User: The target is a pectate lyase from leotiomyceta: MKTTTLAGLLALVPGALAYNAYTGGLPVPTSTKTNSKVIEVKAGQVFDSGWARYDRGTGACNNQVEGDADAVFLLRSGATLRNVIIGKKQAEGTSARIAITIKNDVAGQQTNIVGGGAYHVSDKVVQHNGWGKHRQHLQFYVEDYGKLYWSCGNCSKQCKRNVYIDDVNARNGGELAGINSNYGDTATIKNACYTTAHQWQMYTGCAGGCEPAKAGYWSG

The starting design is a 65-residue minibinder: QEQRSNSMTISFTKDGDKQTFELYAVIKREKRAESLVEFLKRIFPNVVIEVKKTDDGYEIRARQA

Modelled complex:
């Protein structure tokens, strides 16, 4: 029996160990994919790309379509997005206005984003339009973004939304969590390393077509 | 300039017409803890704030019914 076979087997366990080695920085994508249509993660499904990078292609981010159809991914109730990177090459400018939309999720259910990253997202990395909980954890990296998480302040029907953000690295963005002070929202933020101006932004939300008013933020 | 969060939970509760605010935070640096307290007093004039120094930092509990 040759010891080379055992050593070779250990060297062929890539990916998971490499992911842990990338903590605190922009992950190197394993492949790139361009999709002209939003990718739906159906209720209760887990979508794990193994660190592939996704974008909508040239022209999708030119403000031609607003709403959840602009997102790269659409998460339904209880869906999990795992190890997905959202972005374009630097020379192509803005990767998306909205990276991930959560919609039609229901109270008592939780959507999850586990690992991954996003960059060059001009408005919202996660737009939460539904009624469930959201948890984002385990080595998420984001750079050049507007908001990491936004609880919809102007949806036609409003509800409380709960977000849990743990173990993220966020650089050159506006806010980690935007939440409404008047709908029973909660935000828990732990173990975040960020260079943004503030951790969270309070909004006074208003149903149906308004622009939610900013109601203050702690700059620390 | 790089910033780090220690731990913070911000909770708004709505039960009919009754709204409440609660915050729990553990802030390691004293000046940042003081900054949070000053902010809460400015935004929520009737807030009740408790600060406790522990081995893990400054525990801050705030509530406004």
């Amino acid at each position: 029996m040759k010891t080379t076979t055992l050593a070779g087997l250990l060297a062929l366990v890539p990916g998971a160990l490499a992911y842990n080695a990338y903590t605190g920085g922009l992950p190197v994508p394993t492949s790139t994919k361009t999709n002209s249509k939003v990718i739906e993660v159906k209720a209760g499904q887990v979508f794990d790309s193994g660190w592939a990078r996704y974008d909508r292609g040239t022209g999708a981010c030119n403000n031609q379509v607003e709403g959840d159809a602009d997102a790269v991914f659409l998460l339904r109730s209880g869906a999990t997005l795992r190890n997905v990177i959202i972005g374009k090459k630097q020379a192509e400018g803005t990767s998306a206005r909205i990276a991930i939309t959560i919609k039609n999720d229901v109270a008592g259910q939780q959507t999850n984003i586990v690992g991954g990253g996003a960059y060059h997202v001009s408005d919202k990395v996660v737009q939460h339009n539904g009624w469930g909980k959201h948890r984002q954890h385990l080595q998420f990296y984001v750079e050049d973004y507007g908001k990491l998480y936004w609880s919809c302040g102007n949806c036609s029907k409003q509800c409380k939304r709960n977000v849990y953000i743990d173990d993220v690295n966020a650089r050159n963005g506006g806010e980690l969590a935007g939440i409404n002070s008047n709908y029973g929202d909660t935000a828990t933020i732990k173990n975040a390393c960020y260079t943004t101006a503030h951790q969270w932004q309070m909004y006074t939300g208003c149903a149906g077509g308004c622009e939610p008013a900013k109601a203050g933020y702690w700059s620390g | 300039q790089e910033q780090r969060s220690n731990s913070m939970t911000i909770s708004f509760t709505k039960d009919g017409d009754k709204q409440t605010f609660e915050l729990y935070a553990v802030i390691k640096r004293e000046k940042r803890a003081e900054s949070l307290v000053e902010f809460l007093k400015r935004i929520f004039p009737n807030v009740v704030i408790e600060v406790k120094k522990t081995d893990d930092g400054y525990e801050i509990r705030a509530r406004q019914a």

How does it sit?

Expert: Its first strand pairs with the target through backbone hydrogen bonds, from Asp185 to Tyr194. Phe12 on that strand rests against target Ile179 and Met202, while the binder's helix covers target Trp200 and Trp218. Every residue numbered above 170 here belongs to the target, and the rest to the binder. All structures and binding outcomes are computational estimates, and none has been measured.

User: The first round is Phe12Pro. Phe12 packs against Ile179, Ser181, Gly184 and Met202, and its backbone bonds to Asp185. Is this a predicted upgrade?

Expert: No, a large downgrade, with no reliable bound arrangement. Proline lacks both the aromatic ring and a backbone NH, so it probably disrupts packing and strand pairing together.

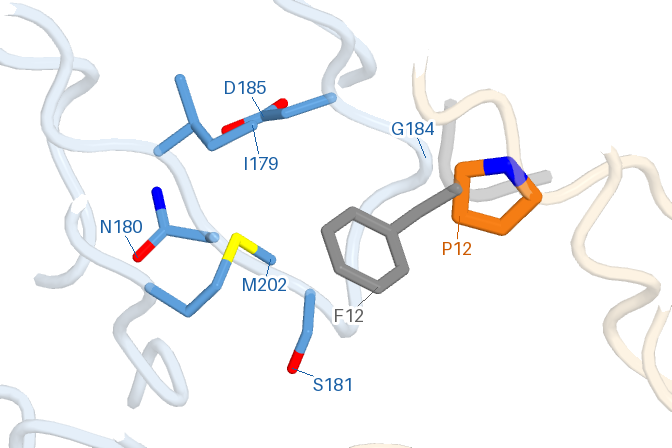
Phe12Pro near target Ile179, Asp185 and Met202, with the old side chain gray, the new one orange and target residues blue. The close-ups each come from a single predicted structure, whose polar contacts are dashed; only those that persist from model to model count as bonds in the text.

User: Next, Phe12Met comes with Phe39Met. Phe39, on the helix, touches Trp200, Tyr217 and Trp218. Does the pair weaken or strengthen the modelled association?

Expert: It weakens it. Met12 keeps the backbone bond but loses Ile179, and Met39 loses Trp200, although Ile43 picks up Trp200 and Gly216. Flexible methionines may fill these spaces less well than rings, but their effects can't be separated.

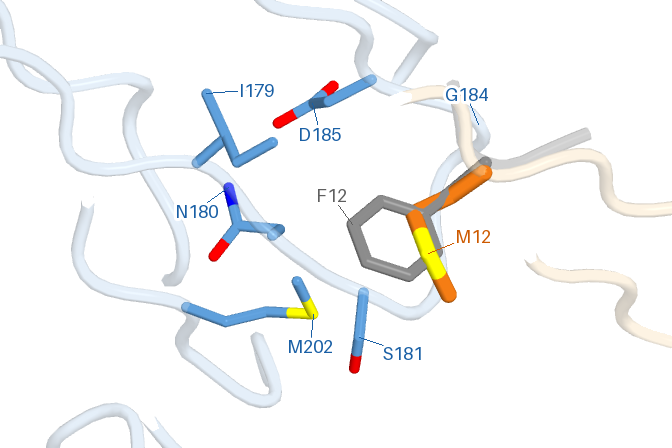
Phe12Met beside target Ile179, Ser181 and Met202.

User: Gln3 lies against Tyr194 and pairs with its backbone. Does Gln3Lys improve predicted binding over the working design, still the original?

Expert: Yes, binding improves, and this becomes the working design. Lys3 keeps both interactions and adds a hydrogen bond to the Ser219 backbone, while Ser5 gains a backbone bond to Asn191. Lysine's reach may help secure this end of the strand.

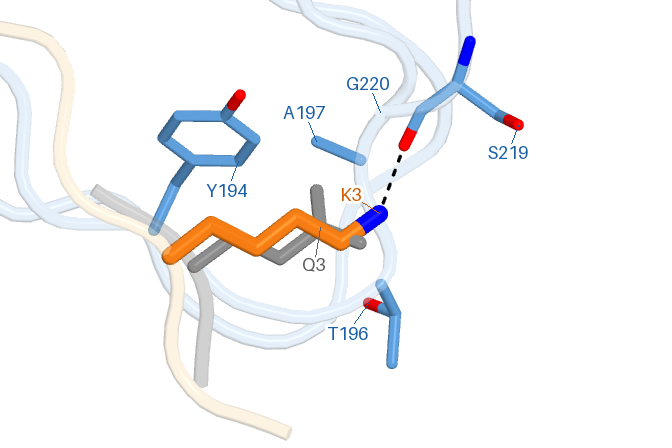
Gln3Lys with target Tyr194, Ser219 and Gly220.

User: Now Glu2Arg with Phe44Ile, both in loops. Glu2 forms a salt bridge with Arg171 and touches Cys193 and Thr195; Phe44 touches Met202. Is that an upgrade in the model?

Expert: No, a steep downgrade, without a dependable docking position. Arg2 would face another positive charge, and isoleucine may fall short of Met202. Either could be responsible.

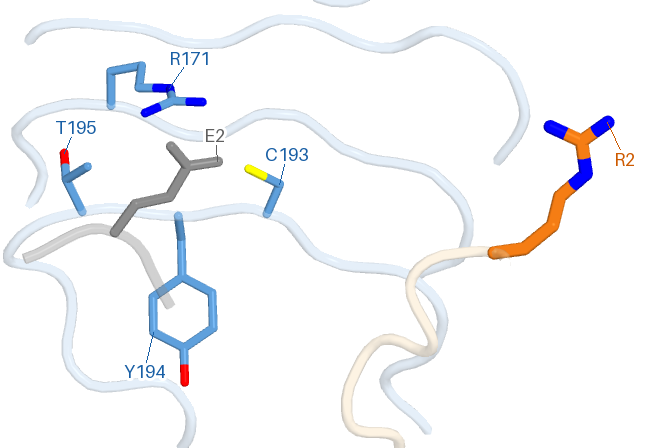
Glu2Arg, overlaid on the earlier design's pose, near target Arg171 and Cys193.

User: Lys3Gln gives back the original residue where lysine contacts Tyr194 and Ser219. It comes with Ile10Arg, where isoleucine packs on Ile179 and Trp200 and pairs with Ala187. Is the computed association weaker or stronger?

Expert: Much weaker, and no convincing pose emerges. The starting design docks with Gln3, so I suspect the charged arginine in a hydrophobic site, though it isn't tried alone.

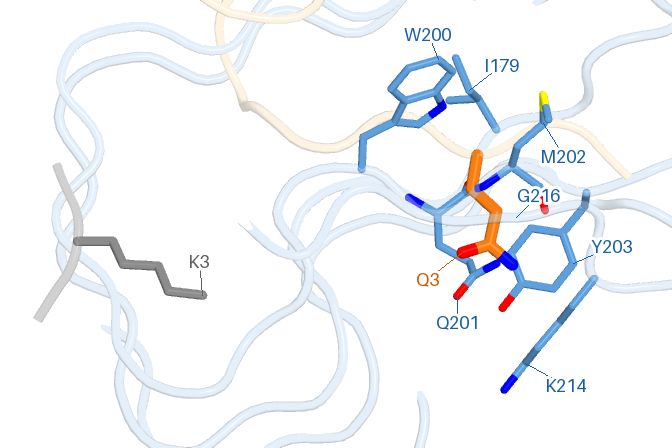
This round's Lys3Gln variant, overlaid on the earlier design's pose, with target Ile179, Trp200 and Met202.

User: Lys3Pro changes that same strand position, alongside Leu36Ile, where the helix leans on Trp218. Is binding expected to improve on the working design?

Expert: No, it declines. Pro3 shifts to Arg171 and Cys193, Arg4 takes over the bonds to Tyr194 and Ser219, and Glu2 loses its salt bridge. Ile36 still touches Trp218. Proline plausibly forces the strand's end to rearrange, but isoleucine may contribute to the decline.

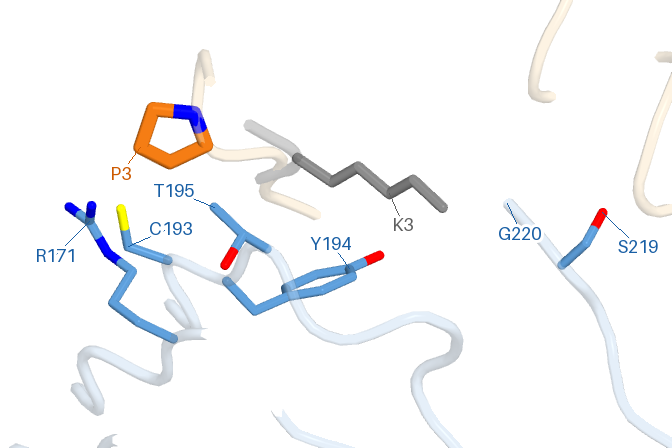
Lys3Pro among target Arg171, Cys193 and Tyr194.

User: Phe12Asp returns to the ring that sits against Ile179 and Met202. Is it a predicted upgrade?

Expert: No, a major downgrade, with no trustworthy placement on the target. Aspartate can still make backbone bonds, so the likely problem is a short, charged group on a nonpolar surface. All the replacements so far fit a preference for a large hydrophobic side chain.

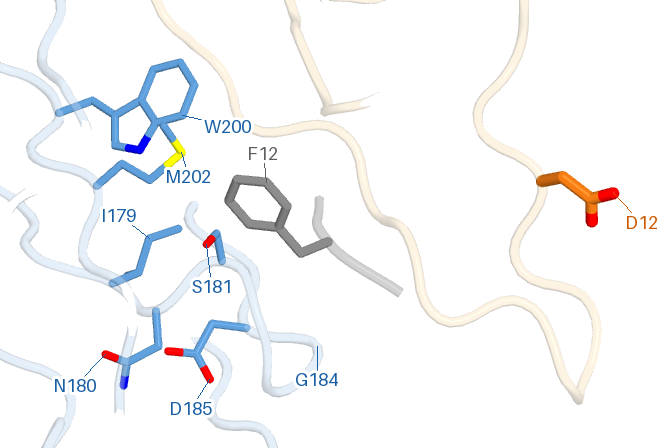
Phe12Asp, overlaid on the earlier design's pose, near target Ile179, Trp200 and Met202.

User: Arg32, on the helix, packs on Trp218 and hydrogen-bonds to Tyr194 and the Gly220 backbone. Does Arg32Glu weaken or strengthen the modelled association?

Expert: It weakens it greatly. Glu32 only grazes Trp218 and Gly220, and residues 2, 3 and 5 each lose a contact. Glutamate's side chain can't donate hydrogen bonds, and its charge may be unwelcome at the end of the target chain.

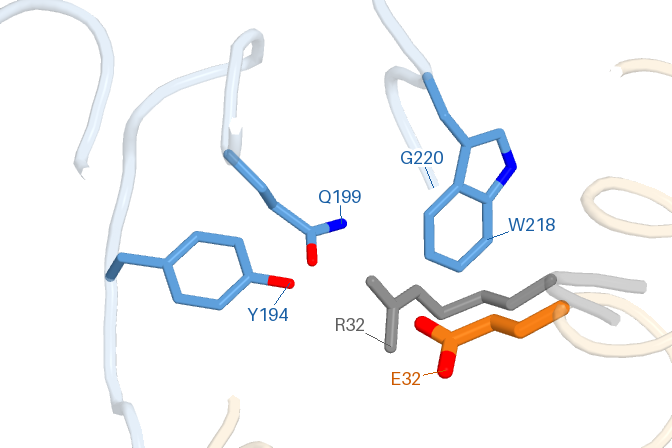
Arg32Glu beside target Tyr194, Trp218 and Gly220.

User: Phe21, on the second strand, has no consistent target contact. Does Phe21Ala improve predicted binding over the working design?

Expert: No, binding drops sharply. Ala21 has no consistent contact either, so direct contacts don't explain it. The ring may support the binder's core and hold the interface residues in place.

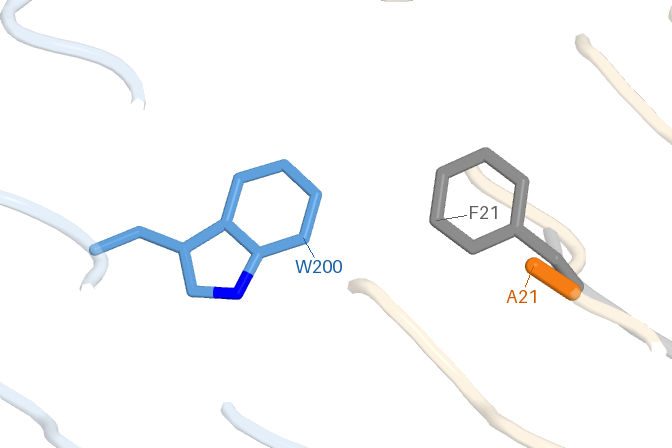
Phe21Ala with target Trp200.

User: Leu36Met alone replaces the leucine resting on Trp218. Does the model call it an upgrade?

Expert: No, a downgrade. Met36 still touches Trp218, and Glu2 gains packing against Arg171, so the contacts offer no clear cause. Leucine's particular shape may simply fit better.

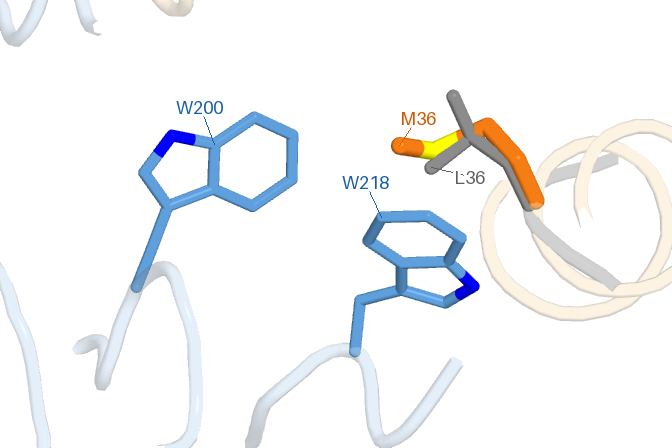
Leu36Met near target Trp200 and Trp218.

User: Ser5 makes backbone bonds to Asn191 and Ala192, plus a hydrogen bond to Gln199. Does Ser5Ile weaken or strengthen the computed association?

Expert: It strengthens it, and is carried forward. Ile5 keeps the backbone bonds and trades the Gln199 hydrogen bond for packing against Ile189, Tyr194 and Gln199. Leu40 also reaches Trp200. Isoleucine suits strands and probably fills a space that serine leaves open.

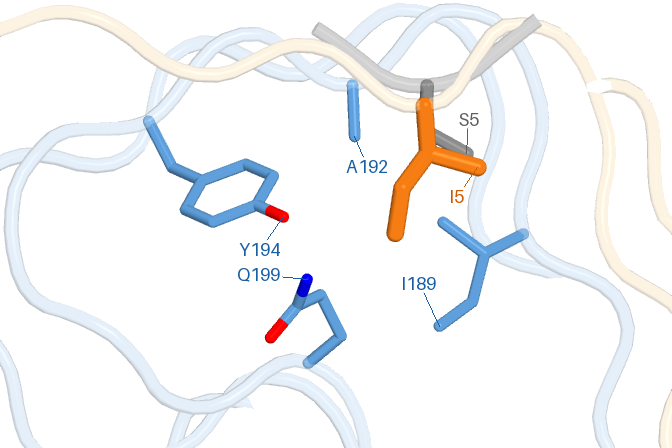
Ser5Ile among target Ile189, Tyr194 and Gln199.

User: Then Met8Leu with Arg32Gln. Met8 pairs with Ile189 and touches Trp218; Arg32 bonds to Tyr194 and Gly220 and packs on Trp218 and Gly220. Is binding expected to improve on the working design?

Expert: Yes, it improves, and both substitutions stay. Leu8 adds packing on Ile189, Ile5 moves from Ile189 to Trp218, and Lys3 now touches Gly220. Gln32 preserves arginine's contacts. Neither substitution can take sole credit, but position 32 apparently needs no positive charge. Glutamine, unlike glutamate, can still donate hydrogen bonds.

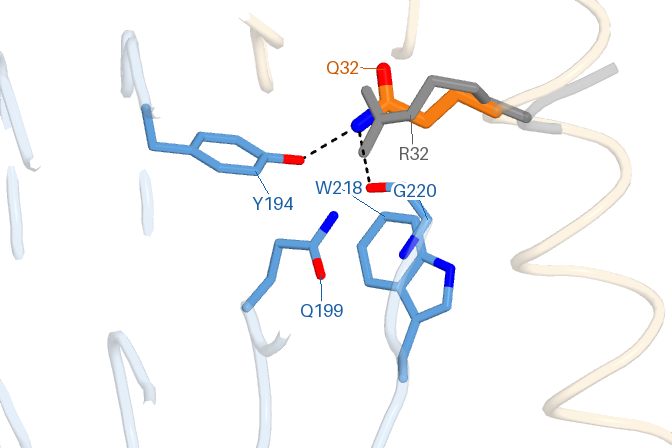
Arg32Gln beside target Tyr194, Trp218 and Gly220.

User: Phe39 now spans Trp200, Gly216, Tyr217 and Trp218. Is Phe39Ser a predicted upgrade?

Expert: No, a downgrade. Ser39 keeps only Trp218. Ile43 reaches Trp200 and Gly216, but Phe12 and Leu23 lose Trp200. As the methionine variant also suggests, a neighbor seems unable to make up for the ring.

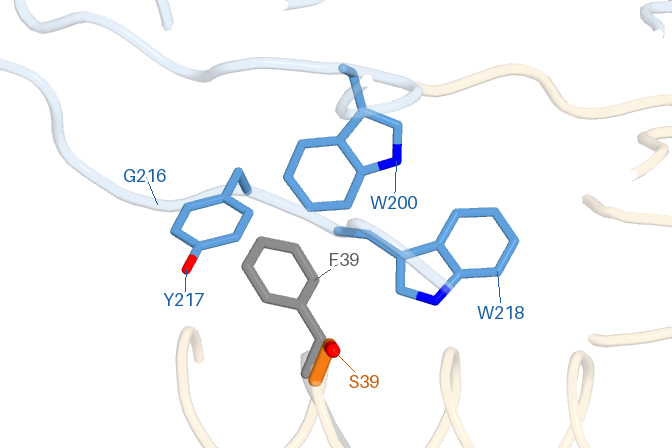
Phe39Ser facing target Trp200, Tyr217 and Trp218.

User: Gln19, on the second strand, touches Asn182 in a target loop. Does Gln19Ile weaken or strengthen the modelled association?

Expert: It does neither, so Gln19 stays. Ile19 touches the same residue, which suggests this peripheral contact accepts polar and nonpolar side chains alike.

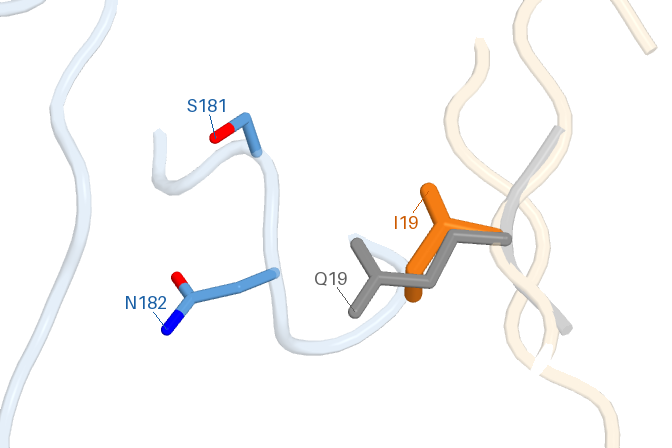
Gln19Ile near target Ser181 and Asn182.

User: Lys52, on the third strand, makes no lasting target contact. Does Lys52Glu improve predicted binding over the working design?

Expert: No, binding is on a par, and Lys52 stays. Glu52 also stays clear of the target, which probably explains why reversing the charge matters so little.

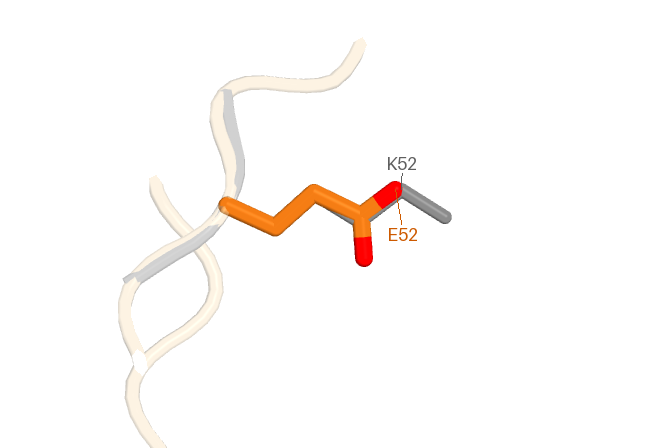
Lys52Glu, with no target residue close enough to draw.

User: Which design is best overall?

Expert: The one carrying Gln3Lys, Ser5Ile, Met8Leu and Arg32Gln. It is predicted to bind far better than the start, with a confidently modelled interface.

Its sequence is: QEKRINSLTISFTKDGDKQTFELYAVIKREKQAESLVEFLKRIFPNVVIEVKKTDDGYEIRARQA

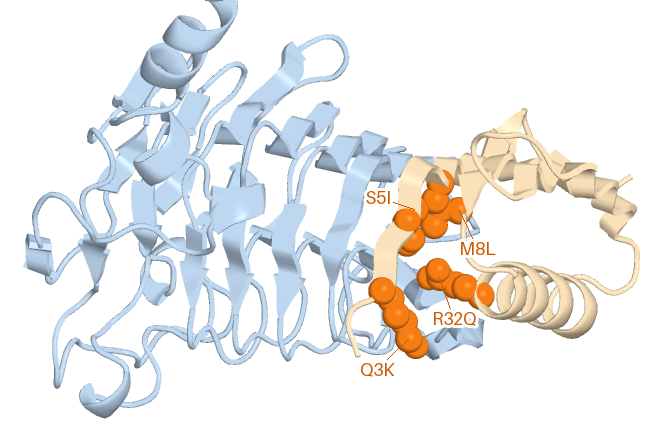
The final complex, with the target pale blue, the binder pale orange and side chains that differ from the start as orange spheres.

User: So what does this target want from a binder?

Expert: The predictions favor an unbroken strand pairing with target residues 185 to 194, with hydrophobic side chains at binder positions 5, 8, 10 and 12. Ile5 and Leu8 sit against Trp218, Ile10 against Ile179 and Trp200, and Phe12 reaches across to Met202. At the strand's start, they favor lysine at 3 along Tyr194, and the best design keeps acidic Glu2 opposite Arg171.

On the helix, they favor a hydrogen-bond donor at 32, leucine at 36 and an aromatic ring at 39 spanning both target tryptophans. Phe21 and Phe44 both touch Trp200 in the final model, and Phe21 appears important even without steady contact. Positions 19 and 52 look tolerant.

The predictions argue against proline in the pairing strand, charge in the hydrophobic patch, glutamate at 32, and shrinking the phenylalanines at 12, 21 or 39. The evidence for positions 2, 8, 10 and 44 is less certain, because each changes only alongside another residue.